Mutating a minibinder against a Roseovarius nanhaiticus Tat pathway signal sequence domain protein

Target sequence: MKSRYSFLFFAGALTLLSSLPAWAEEEVRAHLLIELNAAESQQDGCKLSFLALNGHPVGIAQAVFETVIFDAAGQVDRLTLLDFSDLPAARPRVRQFMIADMQCGDIGRILFNGVSTCQSPRLGDDACEAGLVLESKTDIEVTG

Starting binder, 63 residues: MRVVEVKDKDGNVIKTVEVDDKFIDSDDYTIKVYVKENKDGSYSVSVVAKDKKNGITYVLTQQ

The site is a stretch of the target's β-sheet. Binder strand 5 pairs with its edge, Thr57 and Val59 making backbone hydrogen bonds to target Gln96, Met98 and Ala100. Binder strands 3 and 4 cover target Leu79, Thr80 and Leu81, a largely nonpolar patch flanked by acidic Glu66 and Asp83. Every structure and effect described here is computed, not measured.

Trial 1. Thr57Glu, applied to the starting binder, yields a looser predicted binder. Glutamate keeps the backbone bonds to target Gln96 and Met98 and the contact with Phe97, but brings a negative charge near target Asp83. Repulsion is a likely cost. The starting design remains the parent, meaning the best design so far.

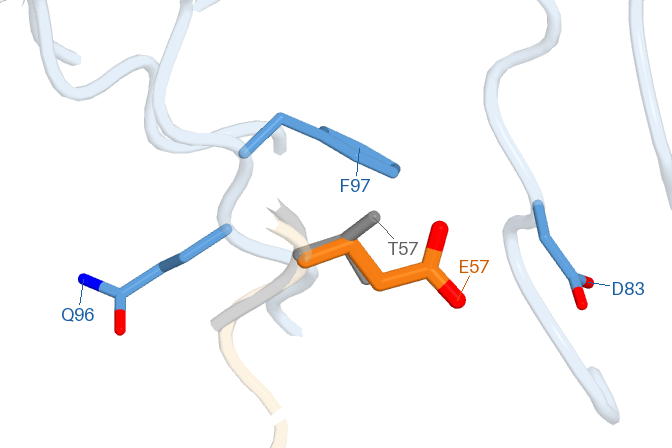
Thr57Glu, with the old side chain in gray, the new one in orange, and target Asp83, Gln96 and Phe97 in blue. The close-ups each come from a single predicted structure, whose polar contacts are dashed; a bond that most other predictions lack is treated as absent in the text.

Trial 2. For Thr61Tyr, the predicted verdict is a severely impaired binder. In the parent, this loop threonine hydrogen-bonds to target Asp101. The variant cannot be placed reliably on the target, so a poor fit of the bulky ring is only a guess.

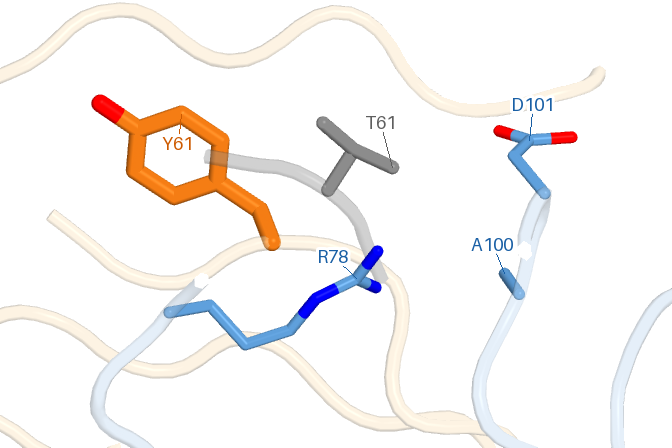
Thr61Tyr with target Arg78, Ala100 and Asp101.

Trial 3. Ser46Leu is predicted to weaken binding greatly. The strand 4 serine hydrogen-bonds to target Thr80 and the backbone of Leu81. Leucine is larger and has no hydroxyl, which may explain the loss, although the variant's pose is too uncertain to interpret.

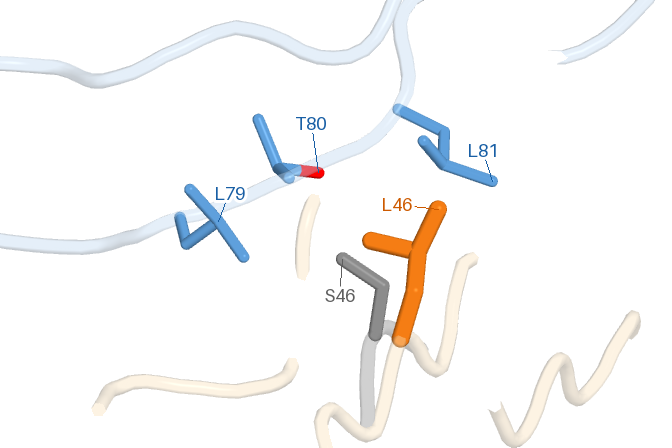
Ser46Leu laid onto the parent's pose, with target Leu79, Thr80 and Leu81.

Trial 4. Ser44Asp is flagged as making little difference to predicted affinity. The strand 4 serine only grazes target Leu79. Aspartate rests against that leucine but sits near the like charge of target Glu66, so packing and repulsion may cancel.

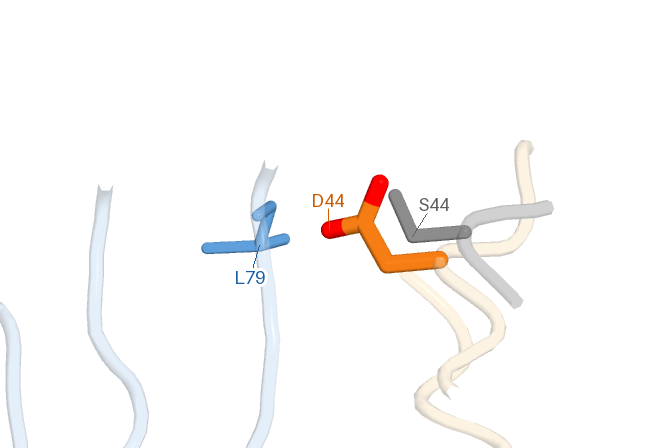
Ser44Asp beside target Leu79.

Trial 5. With Lys32Ile, the binder is expected to bind about as tightly. Strand 3 loses its salt bridge to target Asp83, and isoleucine finds no lasting partner. New packing of binder Tyr34 on target Asp83 and binder Ser46 on target Leu81 may compensate. The parent stays.

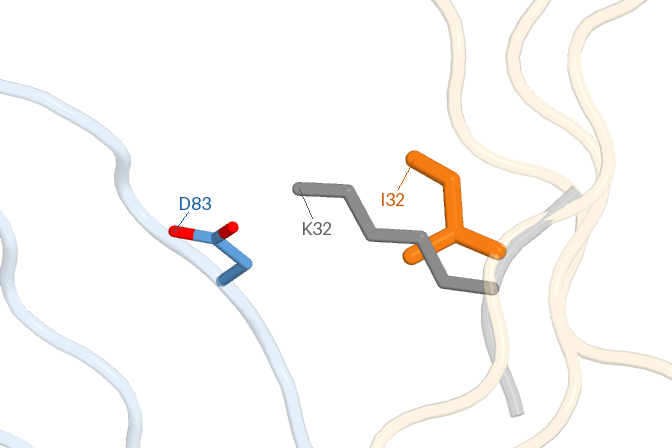
Lys32Ile beside target Asp83.

Trial 6. Thr57Asn yields a looser binder in the prediction. Asparagine keeps the local strand pairing and adds a hydrogen bond to the backbone of target Gln96, but the pose shifts. Binder Lys32, Val59 and Thr61 lose their bonds to target Asp83, Ala100 and Asp101, respectively. Both replacements at position 57 lack threonine's β-branch, which may hold the strand in place.

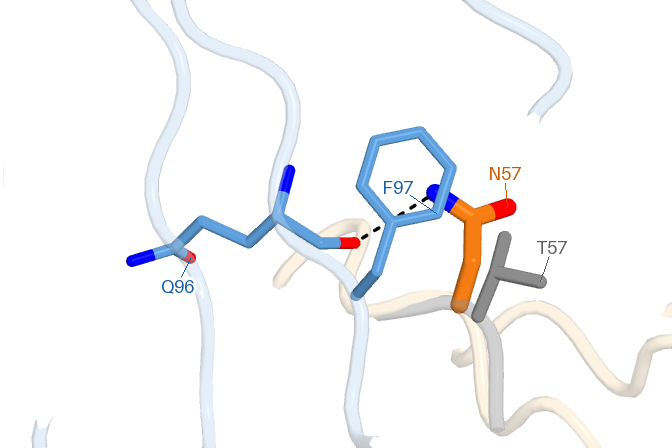
Thr57Asn with target Gln96 and Phe97.

Trial 7. For Leu60Ile, the computed verdict is an impaired binder. The loop leucine brushes target Arg78 and Ala100, while isoleucine holds no steady contact. Binder Thr61 gains a hydrogen bond to target Arg78, but binder Lys32 and Gln62 lose their links to target Asp83 and Leu79, suggesting an indirect effect through loop shape.

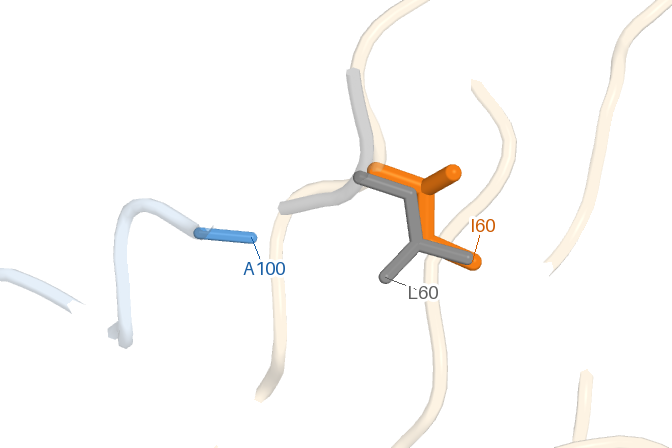
Leu60Ile beside target Ala100.

Trial 8. Ser44Trp strengthens predicted binding. Where serine hardly reaches target Leu79, the indole lies across Leu79, Thr80 and Leu81. Covering this patch probably outweighs the lost hydrogen bond from binder Ser46 to the target Leu81 backbone. This variant becomes the parent.

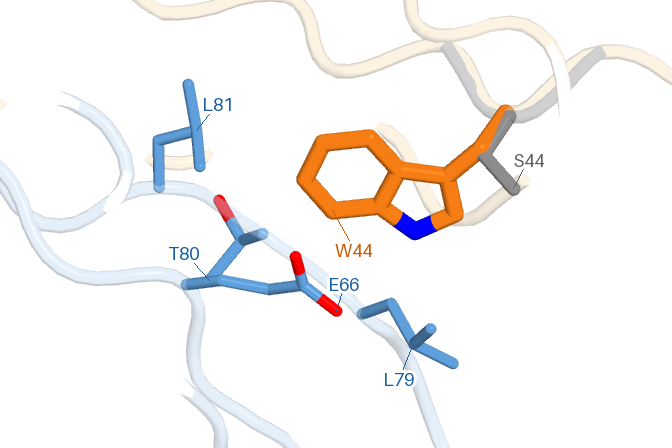
Ser44Trp with target Glu66, Leu79, Thr80 and Leu81.

Trial 9. Thr57Glu, now on the Trp44 parent, is flagged for a predicted affinity loss. Strand pairing again survives, and the carboxylate again approaches target Asp83. Better packing on strand 4 does not appear to relieve that mismatch.

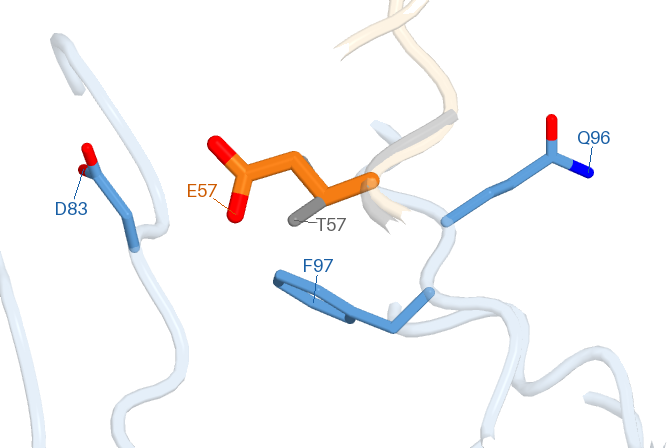
Thr57Glu with target Asp83, Gln96 and Phe97.

Trial 10. With Gln62Asn, the binder is expected to bind more tightly. The loop glutamine skims target Arg78, and the shorter asparagine skims Asp77 and Arg78, which explains little. The gain may arise elsewhere: binder Tyr34 now packs against and hydrogen-bonds to target Asp83, and binder Lys36 meets target Ser116, though binder Lys50 loses a hydrogen bond to target Ser85. Asn62 is carried forward.

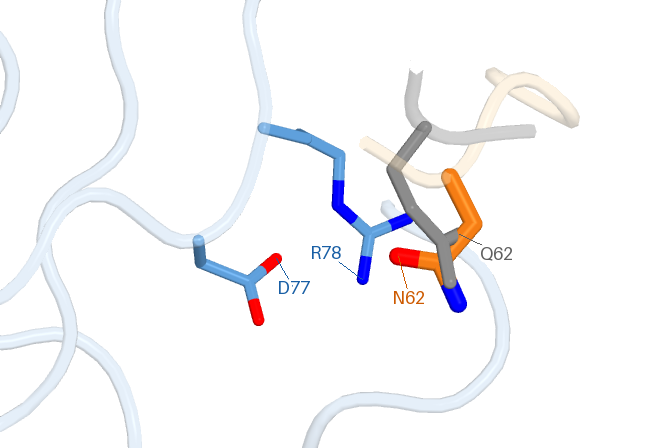
Gln62Asn with target Asp77 and Arg78.

Trial 11. Trp44Ile yields a binder predicted to be roughly equivalent to the parent. In this parent, tryptophan touches target Glu66, Thr67, Val68, Leu79, Leu81 and Asn113. Isoleucine covers Glu66, Leu79, Thr80 and Leu81, so a smaller hydrophobic group that reaches both leucines seems sufficient. Trp44 stays.

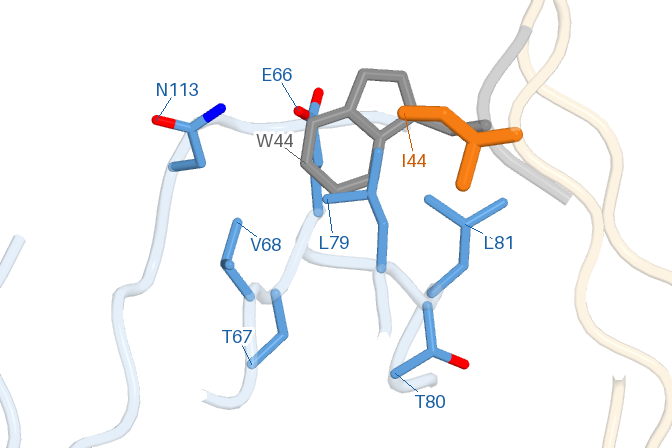
Trp44Ile with target Glu66, Thr67, Val68, Leu79, Thr80, Leu81 and Asn113.

Trial 12. For Ile56Val, the predicted verdict is an essentially equivalent binder. Both β-branched residues lean on target Gln96 from strand 5, so the extra carbon of isoleucine appears to add little. The parent keeps Ile56.

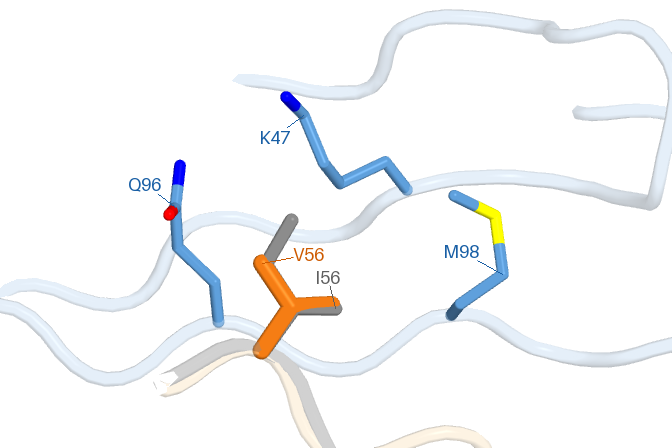
Ile56Val with target Lys47, Gln96 and Met98.

Trial 13. Trp44Asp sharply weakens predicted binding. The indole's broad footprint shrinks to a light touch on target Leu79, and binder Tyr34 and Lys36 lose packing on target Asp83 and Ser116. Since aspartate matches serine in trial 4, lost hydrophobic cover is a likelier cause than charge alone.

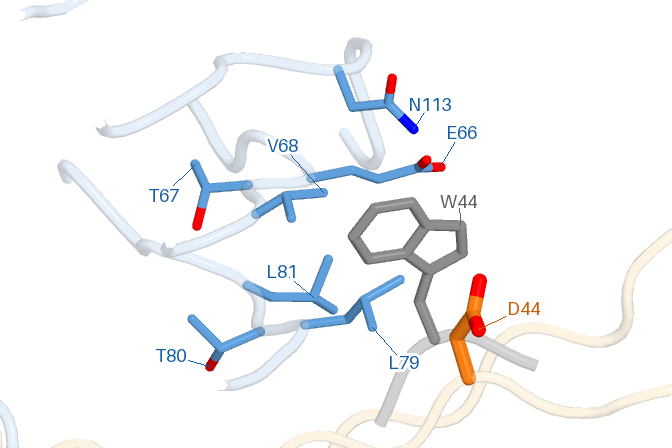
Trp44Asp with target Glu66, Thr67, Val68, Leu79, Thr80, Leu81 and Asn113.

Trial 14. Tyr58Glu is flagged for a loss of computed affinity. Both side chains contact target Met98 from strand 5. An aromatic ring offers methionine a broad, polarizable face, which a flexible, charged side chain probably cannot replace.

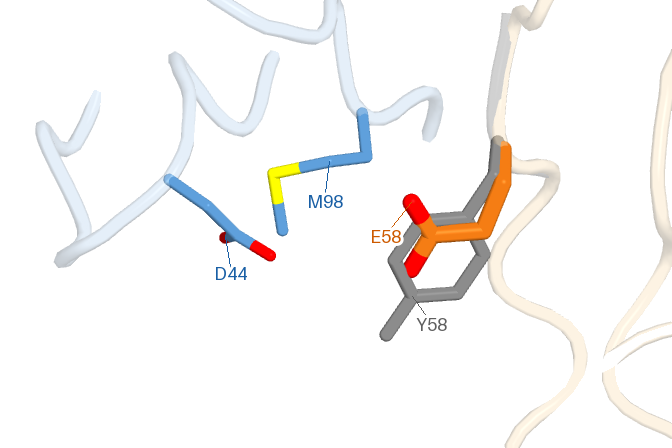
Tyr58Glu with target Asp44 and Met98.

Trial 15. With Tyr58Gln, the binder is expected to bind far less tightly. Glutamine still reaches target Met98, but the backbone of binder Thr61 loses a hydrogen bond to target Arg78. A loss with a neutral replacement points to the missing ring, though the contacts do not clearly explain why glutamine fares worse than glutamate.

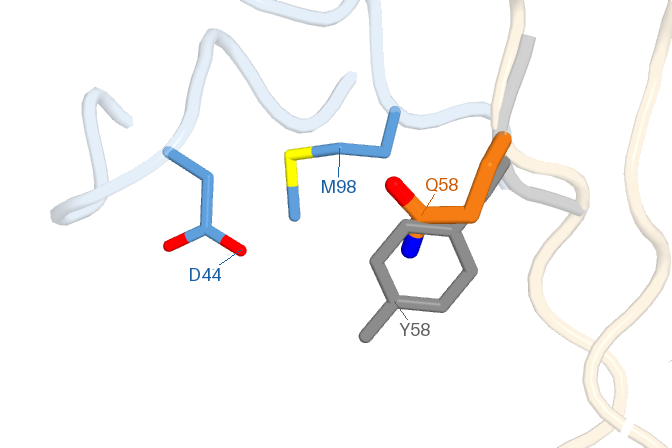
Tyr58Gln with target Asp44 and Met98.

Trial 16. Tyr34Phe yields a looser modelled binder. The strand 3 ring stays on target Leu81 but loses both its hydrogen bond and its packing with Asp83. Binder Lys32 regains its salt bridge there, while binder Thr61 loses its backbone bond to target Arg78. The hydroxyl appears useful at the patch's acidic rim.

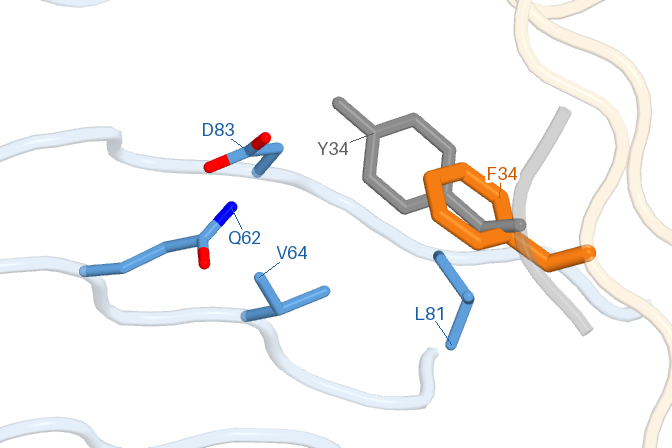
Tyr34Phe with target Gln62, Val64, Leu81 and Asp83.

Trial 17. For Thr61Pro, the predicted verdict is an improved binder. The loop trades a backbone hydrogen bond to target Arg78 for packing against Asp101, and the pose shifts. Binder Tyr34 leaves target Asp83 to hydrogen-bond with Glu66 and lie against Leu79. Binder Lys32 pairs with target Asp83, while binder Lys36 leaves target Ser116. Proline may stiffen the loop in a shape that favors this arrangement. The mutation is kept.

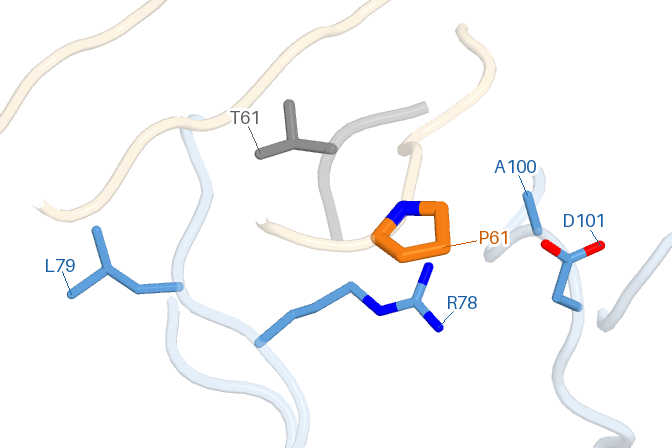
Thr61Pro with target Arg78, Leu79, Ala100 and Asp101.

Trial 18. Tyr34Gln is predicted to weaken binding. Glutamine retains contact with target Leu81 but neither bonds to Glu66 nor covers Leu79. Binder Ser46 and Lys50 also lose hydrogen bonds to target Leu79 and Ser85. Together with trial 16, this suggests that both ring and hydroxyl matter.

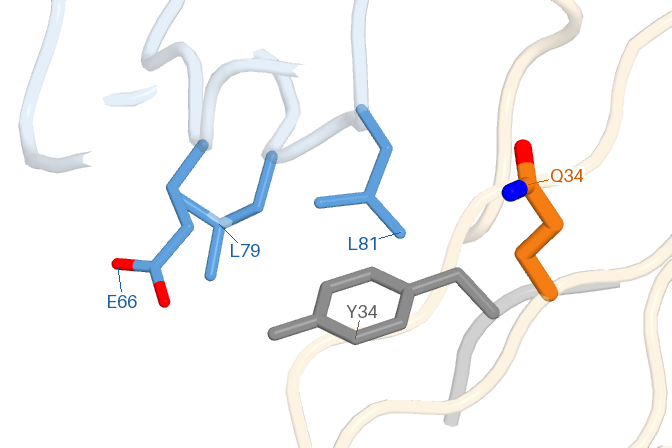
Tyr34Gln with target Glu66, Leu79 and Leu81.

The best design is Ser44Trp + Thr61Pro + Gln62Asn, which has a confidently modelled interface and is predicted to bind far better than the start.

Final sequence: MRVVEVKDKDGNVIKTVEVDDKFIDSDDYTIKVYVKENKDGSYWVSVVAKDKKNGITYVLPNQ

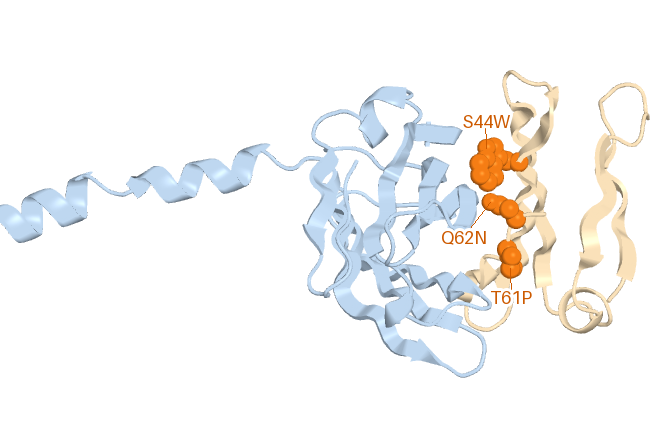
The final complex, with the target in pale blue, the binder in pale orange, and the side chains that differ from the start as orange spheres.

The predictions favor a binder that pairs a strand with target Gln96, Met98 and Ala100 through binder positions 57 and 59. Along that strand they prefer threonine at 57 and tyrosine at 58 against target Met98, while 56 accepts isoleucine or valine. Over target Leu79 and Leu81, they favor a hydrophobic residue at binder position 44, either tryptophan or isoleucine, a small hydrogen-bonding serine at 46, and a tyrosine at 34 whose hydroxyl reaches a neighboring acid. Binder Lys32 and Lys36 complement target Asp83 and Glu66, although Lys32 is replaceable in the starting design. In the binder's terminal loop, Leu60, Pro61 and Asn62 are preferred.

The predictions argue against glutamate or asparagine at binder position 57, giving up either interface tyrosine, trading the hydrophobic group at 44 for aspartate, and isoleucine at 60. They also strongly disfavor the added bulk of leucine at 46 and tyrosine at 61.